The surface that our binder covered was one face of a helix and the loop after it, on arginine decarboxylase from Thermofilaceae. Small, mostly polar side chains lined the first turns, giving way to a leucine among charged residues.

The target sequence: MLLPKKYFVTKGKGLSNVSPLMAFNNALREAGIHQLNLVPVSSILPPEVEEESPRRLPAGSIAFVVMSEKRAKGPARISTGISWARGKPHGYVIEFHDGNSSAETSSNLSAMWSEIRLRDVLELEEPRYLVEELEIPPGYYGSVVVALVFSDYSFL

The starting minibinder, 86 residues long: QRRRRSVAELLANILGIKLATADDDAALDESIARGPEFLRAIRRYLERTGELGSPETRRDLARLRRSRIGGRVPAFFDALFAELDR

Backbone model:
């Protein structure tokens, strides 16, 4: 059983006039995570996990991720984001996928924190936010991605 | 922040987002007024914080009820005060 010990948070945006997949791949390249085998996980942060600065993990590494992303065909403005807080007995990573501006994305994440604080008995640090936004021109596919990437693990 | 948000501040944030995305305020109001899980979560929060019987908390919630946000969800506030008085 794996317990994450470190994570970093990164974001990227991409355009393609060829395909939605290429726009998404371009967003992952800007985020510096296109070389990884990403495995999505749910929203729980271990109480003792440490944040580090974004770094390039070896190509082909299996990395667990909490990822928020949005794709669209232009013309459009799109946004996506995550927010995270460590805490006791555990923290959260929350996502808002379907934004149309950074302000909307941030407001929705803030409301989600308010609901979490009402629902759960947690000692949470002040939440941190990362939001990406993209104006997609006509004739292009666009993608935004924000990811919390677990970058170090212990085996239990 | 330097201090914990009051329950009124938490509700204002939640209700503000719900109202901003609602097609029909009256439909939203009825939906959340008849949602026992949300009302019970608020009561439980006030029990945990020791604020259920606090006059300051009741004044803050009454102030929120009278605000622009609160005025759009009157059935919710009727149900909330009934829940808190149990």

All the structures and effects here came from comparing computed models, and none was measured.

At the outset, binder helix 1 laid Leu10, Asn13, Ile14, Ile17 and Lys18 along the target helix, while Tyr45 and Arg48 of helix 3 covered its far end. Each step was compared with the baseline, the best design up to that point.

## Step 1: R5Q and N13L

With R5Q and N13L, predicted binding was weaker. Binder Asn13 had hydrogen-bonded to target Ser110 and Ser114, which the binder's loop residue Arg5 only grazed. The variant could not be placed reliably. Leucine's side chain cannot make those bonds, a plausible cost, though the replacements were not separated.

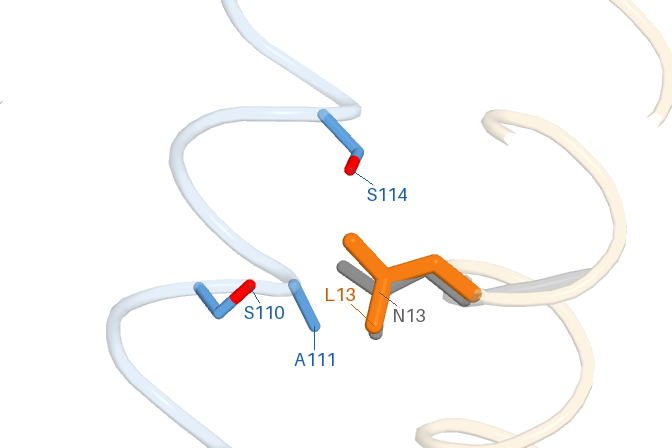
N13L laid onto the baseline pose, with the old side chain gray, the new one orange, and target Ser110, Ala111 and Ser114 blue. These views use one predicted model apiece and draw its polar contacts as dashes; only those that persist from model to model count as bonds in the text.

## Step 2: L10F and N13D

The pair L10F and N13D underperformed in silico. Binder Leu10 had rested against target Ser114, Arg117 and Leu118, a turn away from the binder's Asn13. The ring may have been too bulky, or aspartate a poorer partner for the serines, but no dependable structure emerged to tell us.

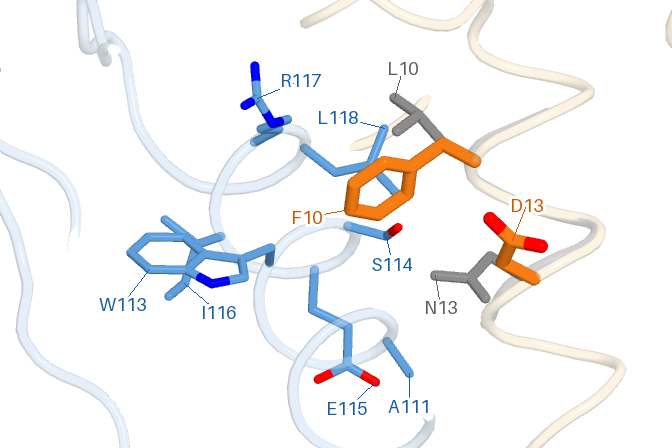
L10F and N13D laid onto the baseline pose near target Ala111, Ser114, Arg117 and Leu118.

## Step 3: N13E and T21N

The predicted effect of N13E and T21N was positive. Binder Glu13 kept hydrogen bonds to target Ser110 and Ser114, and its longer side chain also packed against Ser110 and Ala111. Farther along helix 1, Asn21 hydrogen-bonded to target Asn108, where threonine had made no lasting contact. Either gain could have mattered, and both replacements entered the baseline.

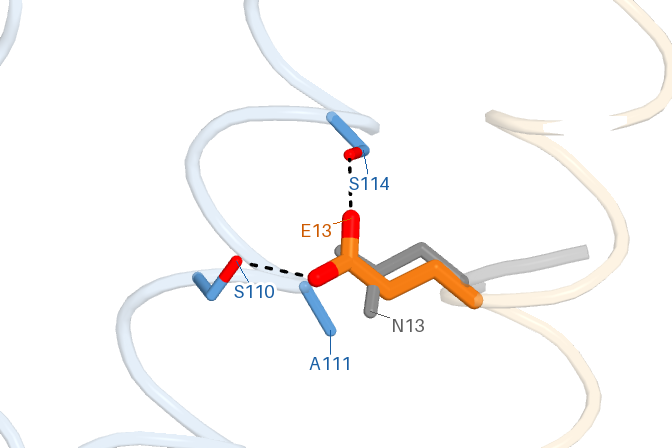
N13E beside target Ser110, Ala111 and Ser114.

## Step 4: I17V

On its own, I17V was predicted to be helpful, and it was carried forward. This helix 1 position touched target Ser107, Asn108 and Ala111 both before and after, so the contacts did not explain the gain. Perhaps valine, one carbon smaller, sat more comfortably against the target helix.

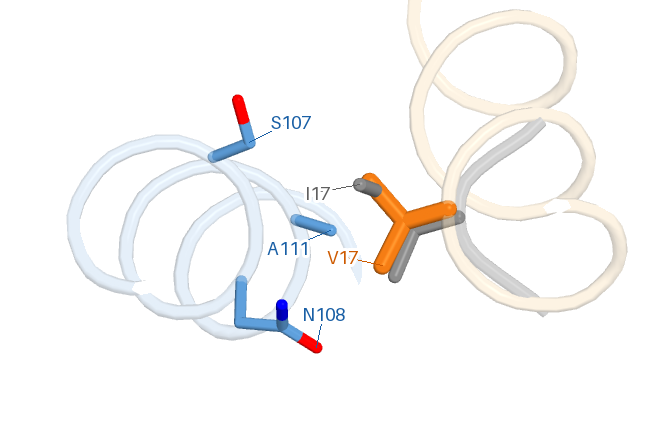
I17V beside target Ser107, Asn108 and Ala111.

## Step 5: Y45W and R48P

Y45W with R48P made the design far less likely to bind, by the model. Binder Tyr45 had leaned on target Arg117 and Leu118, while Arg48 hydrogen-bonded to their backbone and touched target Val121. The variant's position was uncertain. Proline could have distorted helix 3, and tryptophan may have crowded the site.

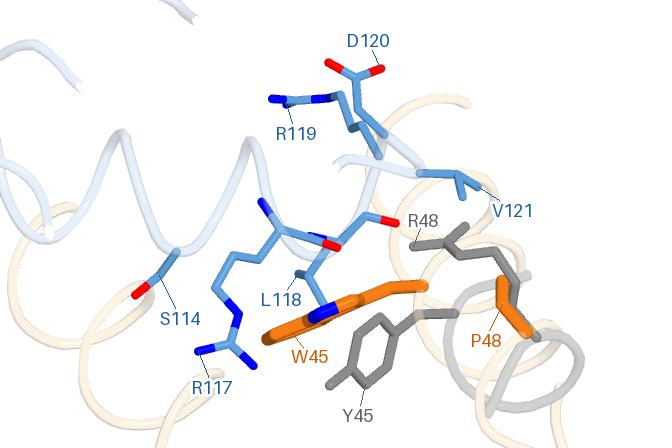
Y45W and R48P laid onto the baseline pose near target Arg117, Leu118 and Val121.

## Step 6: I14M and G35D

Together, I14M and G35D outperformed the baseline in silico, and both were kept. In a binder loop, Asp35 formed a salt bridge with target Arg119, where glycine had lacked a steady partner. Binder Met14 touched only target Glu115, whereas isoleucine had also reached Ser114 and Leu118. Meanwhile, binder Leu11 and Phe38 settled against target Leu118, Phe38 also met target Arg119, and binder Arg48 lost its bond to the backbone of target Arg117. The benefit may have come from the charge pair, the repacking, or both.

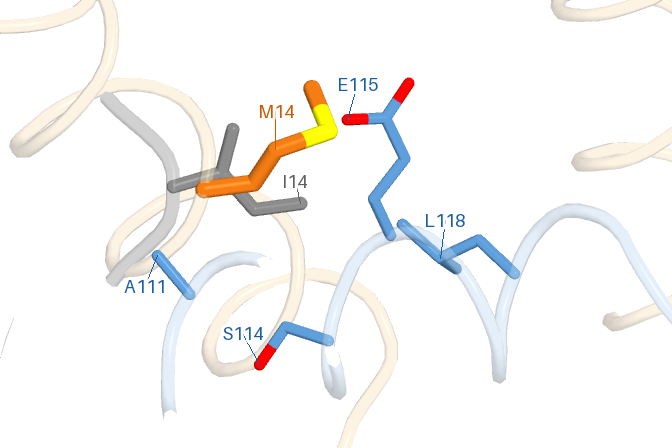
I14M among target Ala111, Ser114, Glu115 and Leu118.

## Step 7: E13L and F38A

Predicted binding became much weaker with E13L and F38A. These removed the carboxylate that bonded to target Ser110 and Ser114, along with the helix 3 ring that covered target Leu118 and Arg119. The model found no convincing arrangement, and either loss could have been responsible.

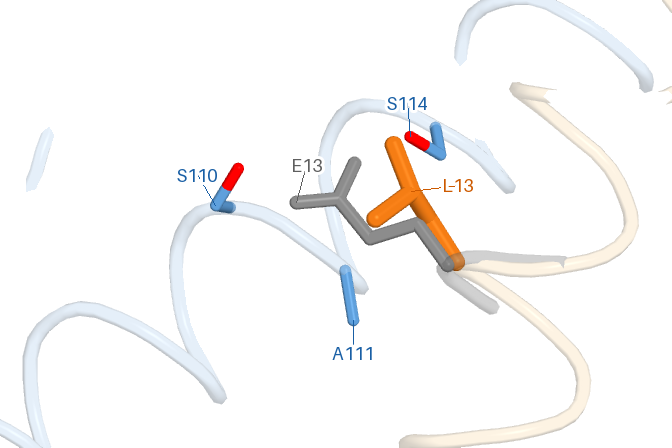
E13L laid onto the baseline pose near target Ser110, Ala111 and Ser114.

## Step 8: K18R and N21I

K18R and N21I had a strongly negative predicted effect. Binder Lys18 had formed a salt bridge with target Glu115, but arginine hardly reached that partner, despite carrying the same charge. Binder Ile21 lost the hydrogen bond to target Asn108 and gained nothing stable. Two polar links from helix 1 thus disappeared together, which probably explained the drop.

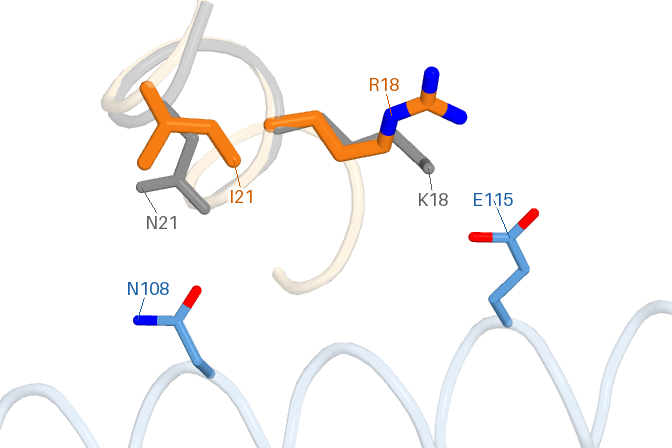
N21I and K18R with target Asn108 and Glu115.

## Step 9: Y45L and R48K

The replacements Y45L and R48K were predicted to be very harmful. Binder Leu45 still touched target Leu118 but lost tyrosine's contact with Arg117. Binder Lys48 stayed against target Val121, and binder Met14 picked up target Leu118. Aromatic rings often lie well against arginine, so losing tyrosine may have mattered, although these modest contact changes did not fully explain so large an effect.

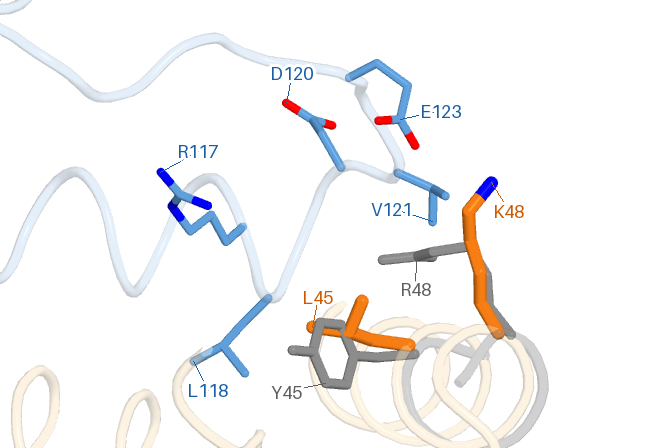
Y45L and R48K near target Arg117, Leu118 and Val121.

## Step 10: V7M and F38D

A variant carrying V7M and F38D underperformed badly in silico. Binder Val7, in helix 1, had only brushed target Leu118, whereas Phe38 had covered both that leucine and target Arg119. No trustworthy pose remained. A charge beside the leucine's greasy surface was a likely penalty, though methionine could have contributed.

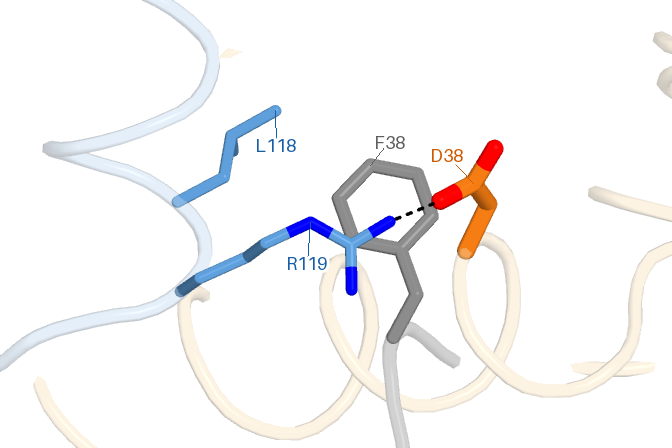
F38D beside target Leu118 and Arg119.

## Step 11: R5N and A41W

By the model, R5N and A41W left the design much less likely to bind. Binder Arg5 had just skimmed target Ser114, while Ala41 in helix 3 sat against target Arg119. The new complex was poorly defined. One reading was that tryptophan could not fit where a methyl group had sufficed, but it was not tried alone.

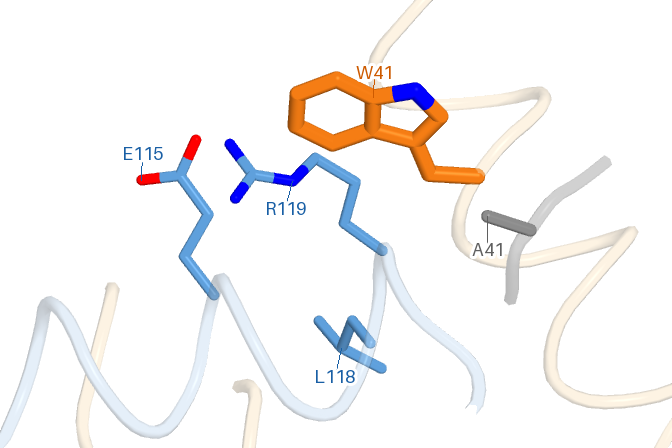
A41W near target Glu115, Leu118 and Arg119.

## Step 12: L11I and M14I

For L11I and M14I, the predicted effect was negative. Binder position 11 let go of target Leu118, while the restored Ile14 touched target Ser114 and Glu115. Elsewhere, binder Asp35 lost its salt bridge and Phe38 its packing, although Arg48 regained bonds to the target backbone. Two side chains branching close to the backbone of helix 1 may have shifted how the whole binder sat.

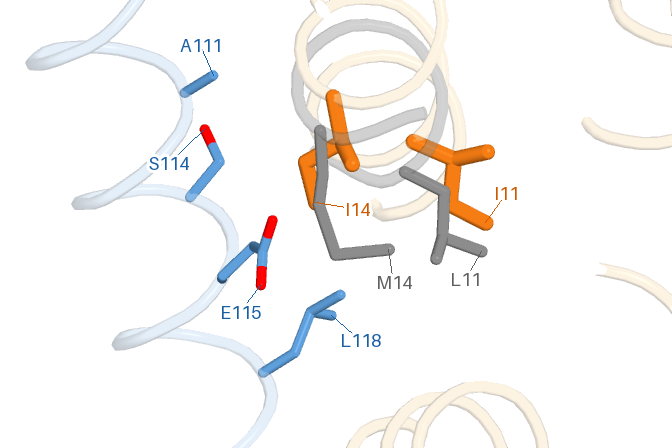
L11I and M14I near target Ser114, Glu115 and Leu118.

## Step 13: L10S and A41N

L10S and A41N weakened predicted binding greatly. Binder Ser10 hydrogen-bonded to target Arg117 and still touched Leu118, but lacked leucine's packing against Ser114 and Arg117. Binder Asn41 added a bond to the backbone of target Arg119, while binder Tyr45 came away from target Leu118. The new hydrogen bonds apparently did not repay the lost packing, perhaps because polar groups must shed water to enter an interface.

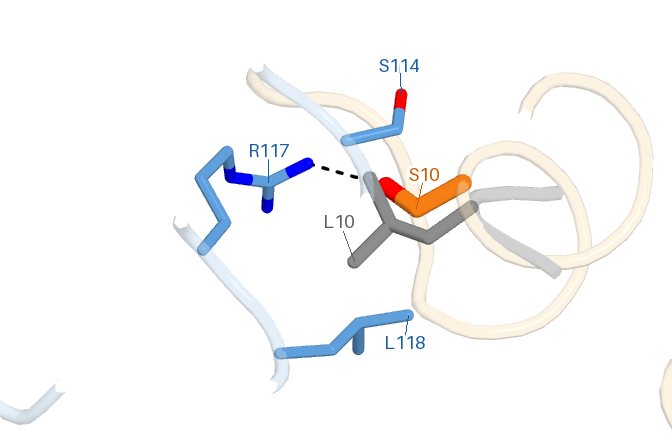
L10S beside target Ser114, Arg117 and Leu118.

## Step 14: L10F and E13L

Combining L10F with E13L was predicted to be highly harmful. Binder Leu10 had nestled against target Ser114, Arg117 and Leu118, and binder Glu13 had bonded to target Ser110 and Ser114. The model could not settle on a placement. Each replacement had appeared in an earlier unfavorable pair, which cast suspicion on both without isolating either.

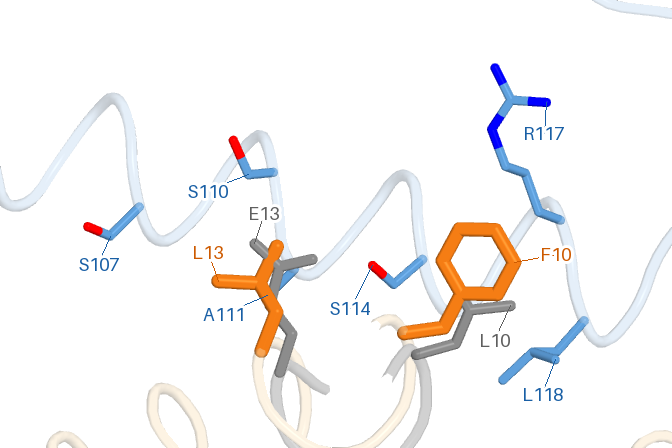
L10F and E13L laid onto the baseline pose near target Ser110, Ser114, Arg117 and Leu118.

## Step 15: F38W

The single replacement F38W had a large negative predicted effect. Binder Trp38 still lay against target Leu118 and Arg119 and even reached Glu115, so lost contacts could not account for it. The larger ring may have fitted awkwardly or buried its polar nitrogen without a partner.

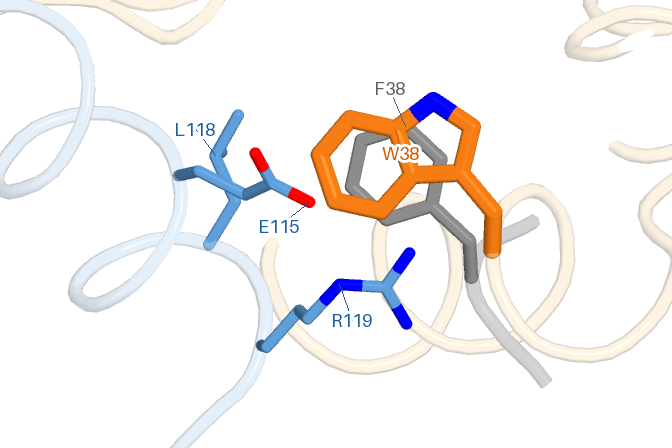
F38W beside target Glu115, Leu118 and Arg119.

## The design and its interface

The best design overall came from step 6 and carried N13E, I14M, I17V, T21N and G35D. It far outperformed the start in silico, and its interface was predicted with confidence.

Its sequence: QRRRRSVAELLAEMLGVKLANADDDAALDESIARDPEFLRAIRRYLERTGELGSPETRRDLARLRRSRIGGRVPAFFDALFAELDR

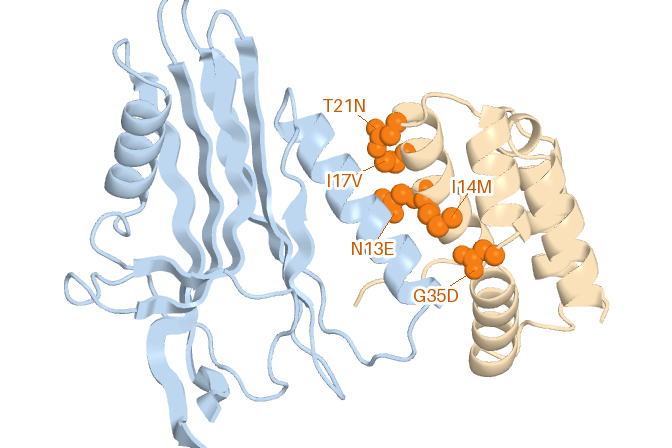
The whole final complex, with the target pale blue, the binder pale orange, and side chains that differ from the start as orange spheres.

So what did this target want? Along its helix, the predictions favored polar partners on the binder: Glu13 for target Ser110 and Ser114, Asn21 for target Asn108, and Lys18 for target Glu115, with compact Val17 and flexible Met14 packing between them. In the binder's loops, Asp35 paired with target Arg119, and Arg2, which was never varied, with target Glu126.

Around target Arg117, Leu118 and Arg119, the predictions favored a fitted, largely nonpolar cover of binder Leu10, Leu11, Phe38, Ala41 and Tyr45, with Arg48 resting on target Val121. They disfavored designs with leucine at binder position 13 or isoleucine at 21, polar residues at 10, 38 or 41, proline at 48, or larger or smaller side chains in that cover. Most of this evidence came from paired replacements, so the clearest predicted preferences were the two isolated ones: valine over isoleucine at 17, and phenylalanine over tryptophan at 38.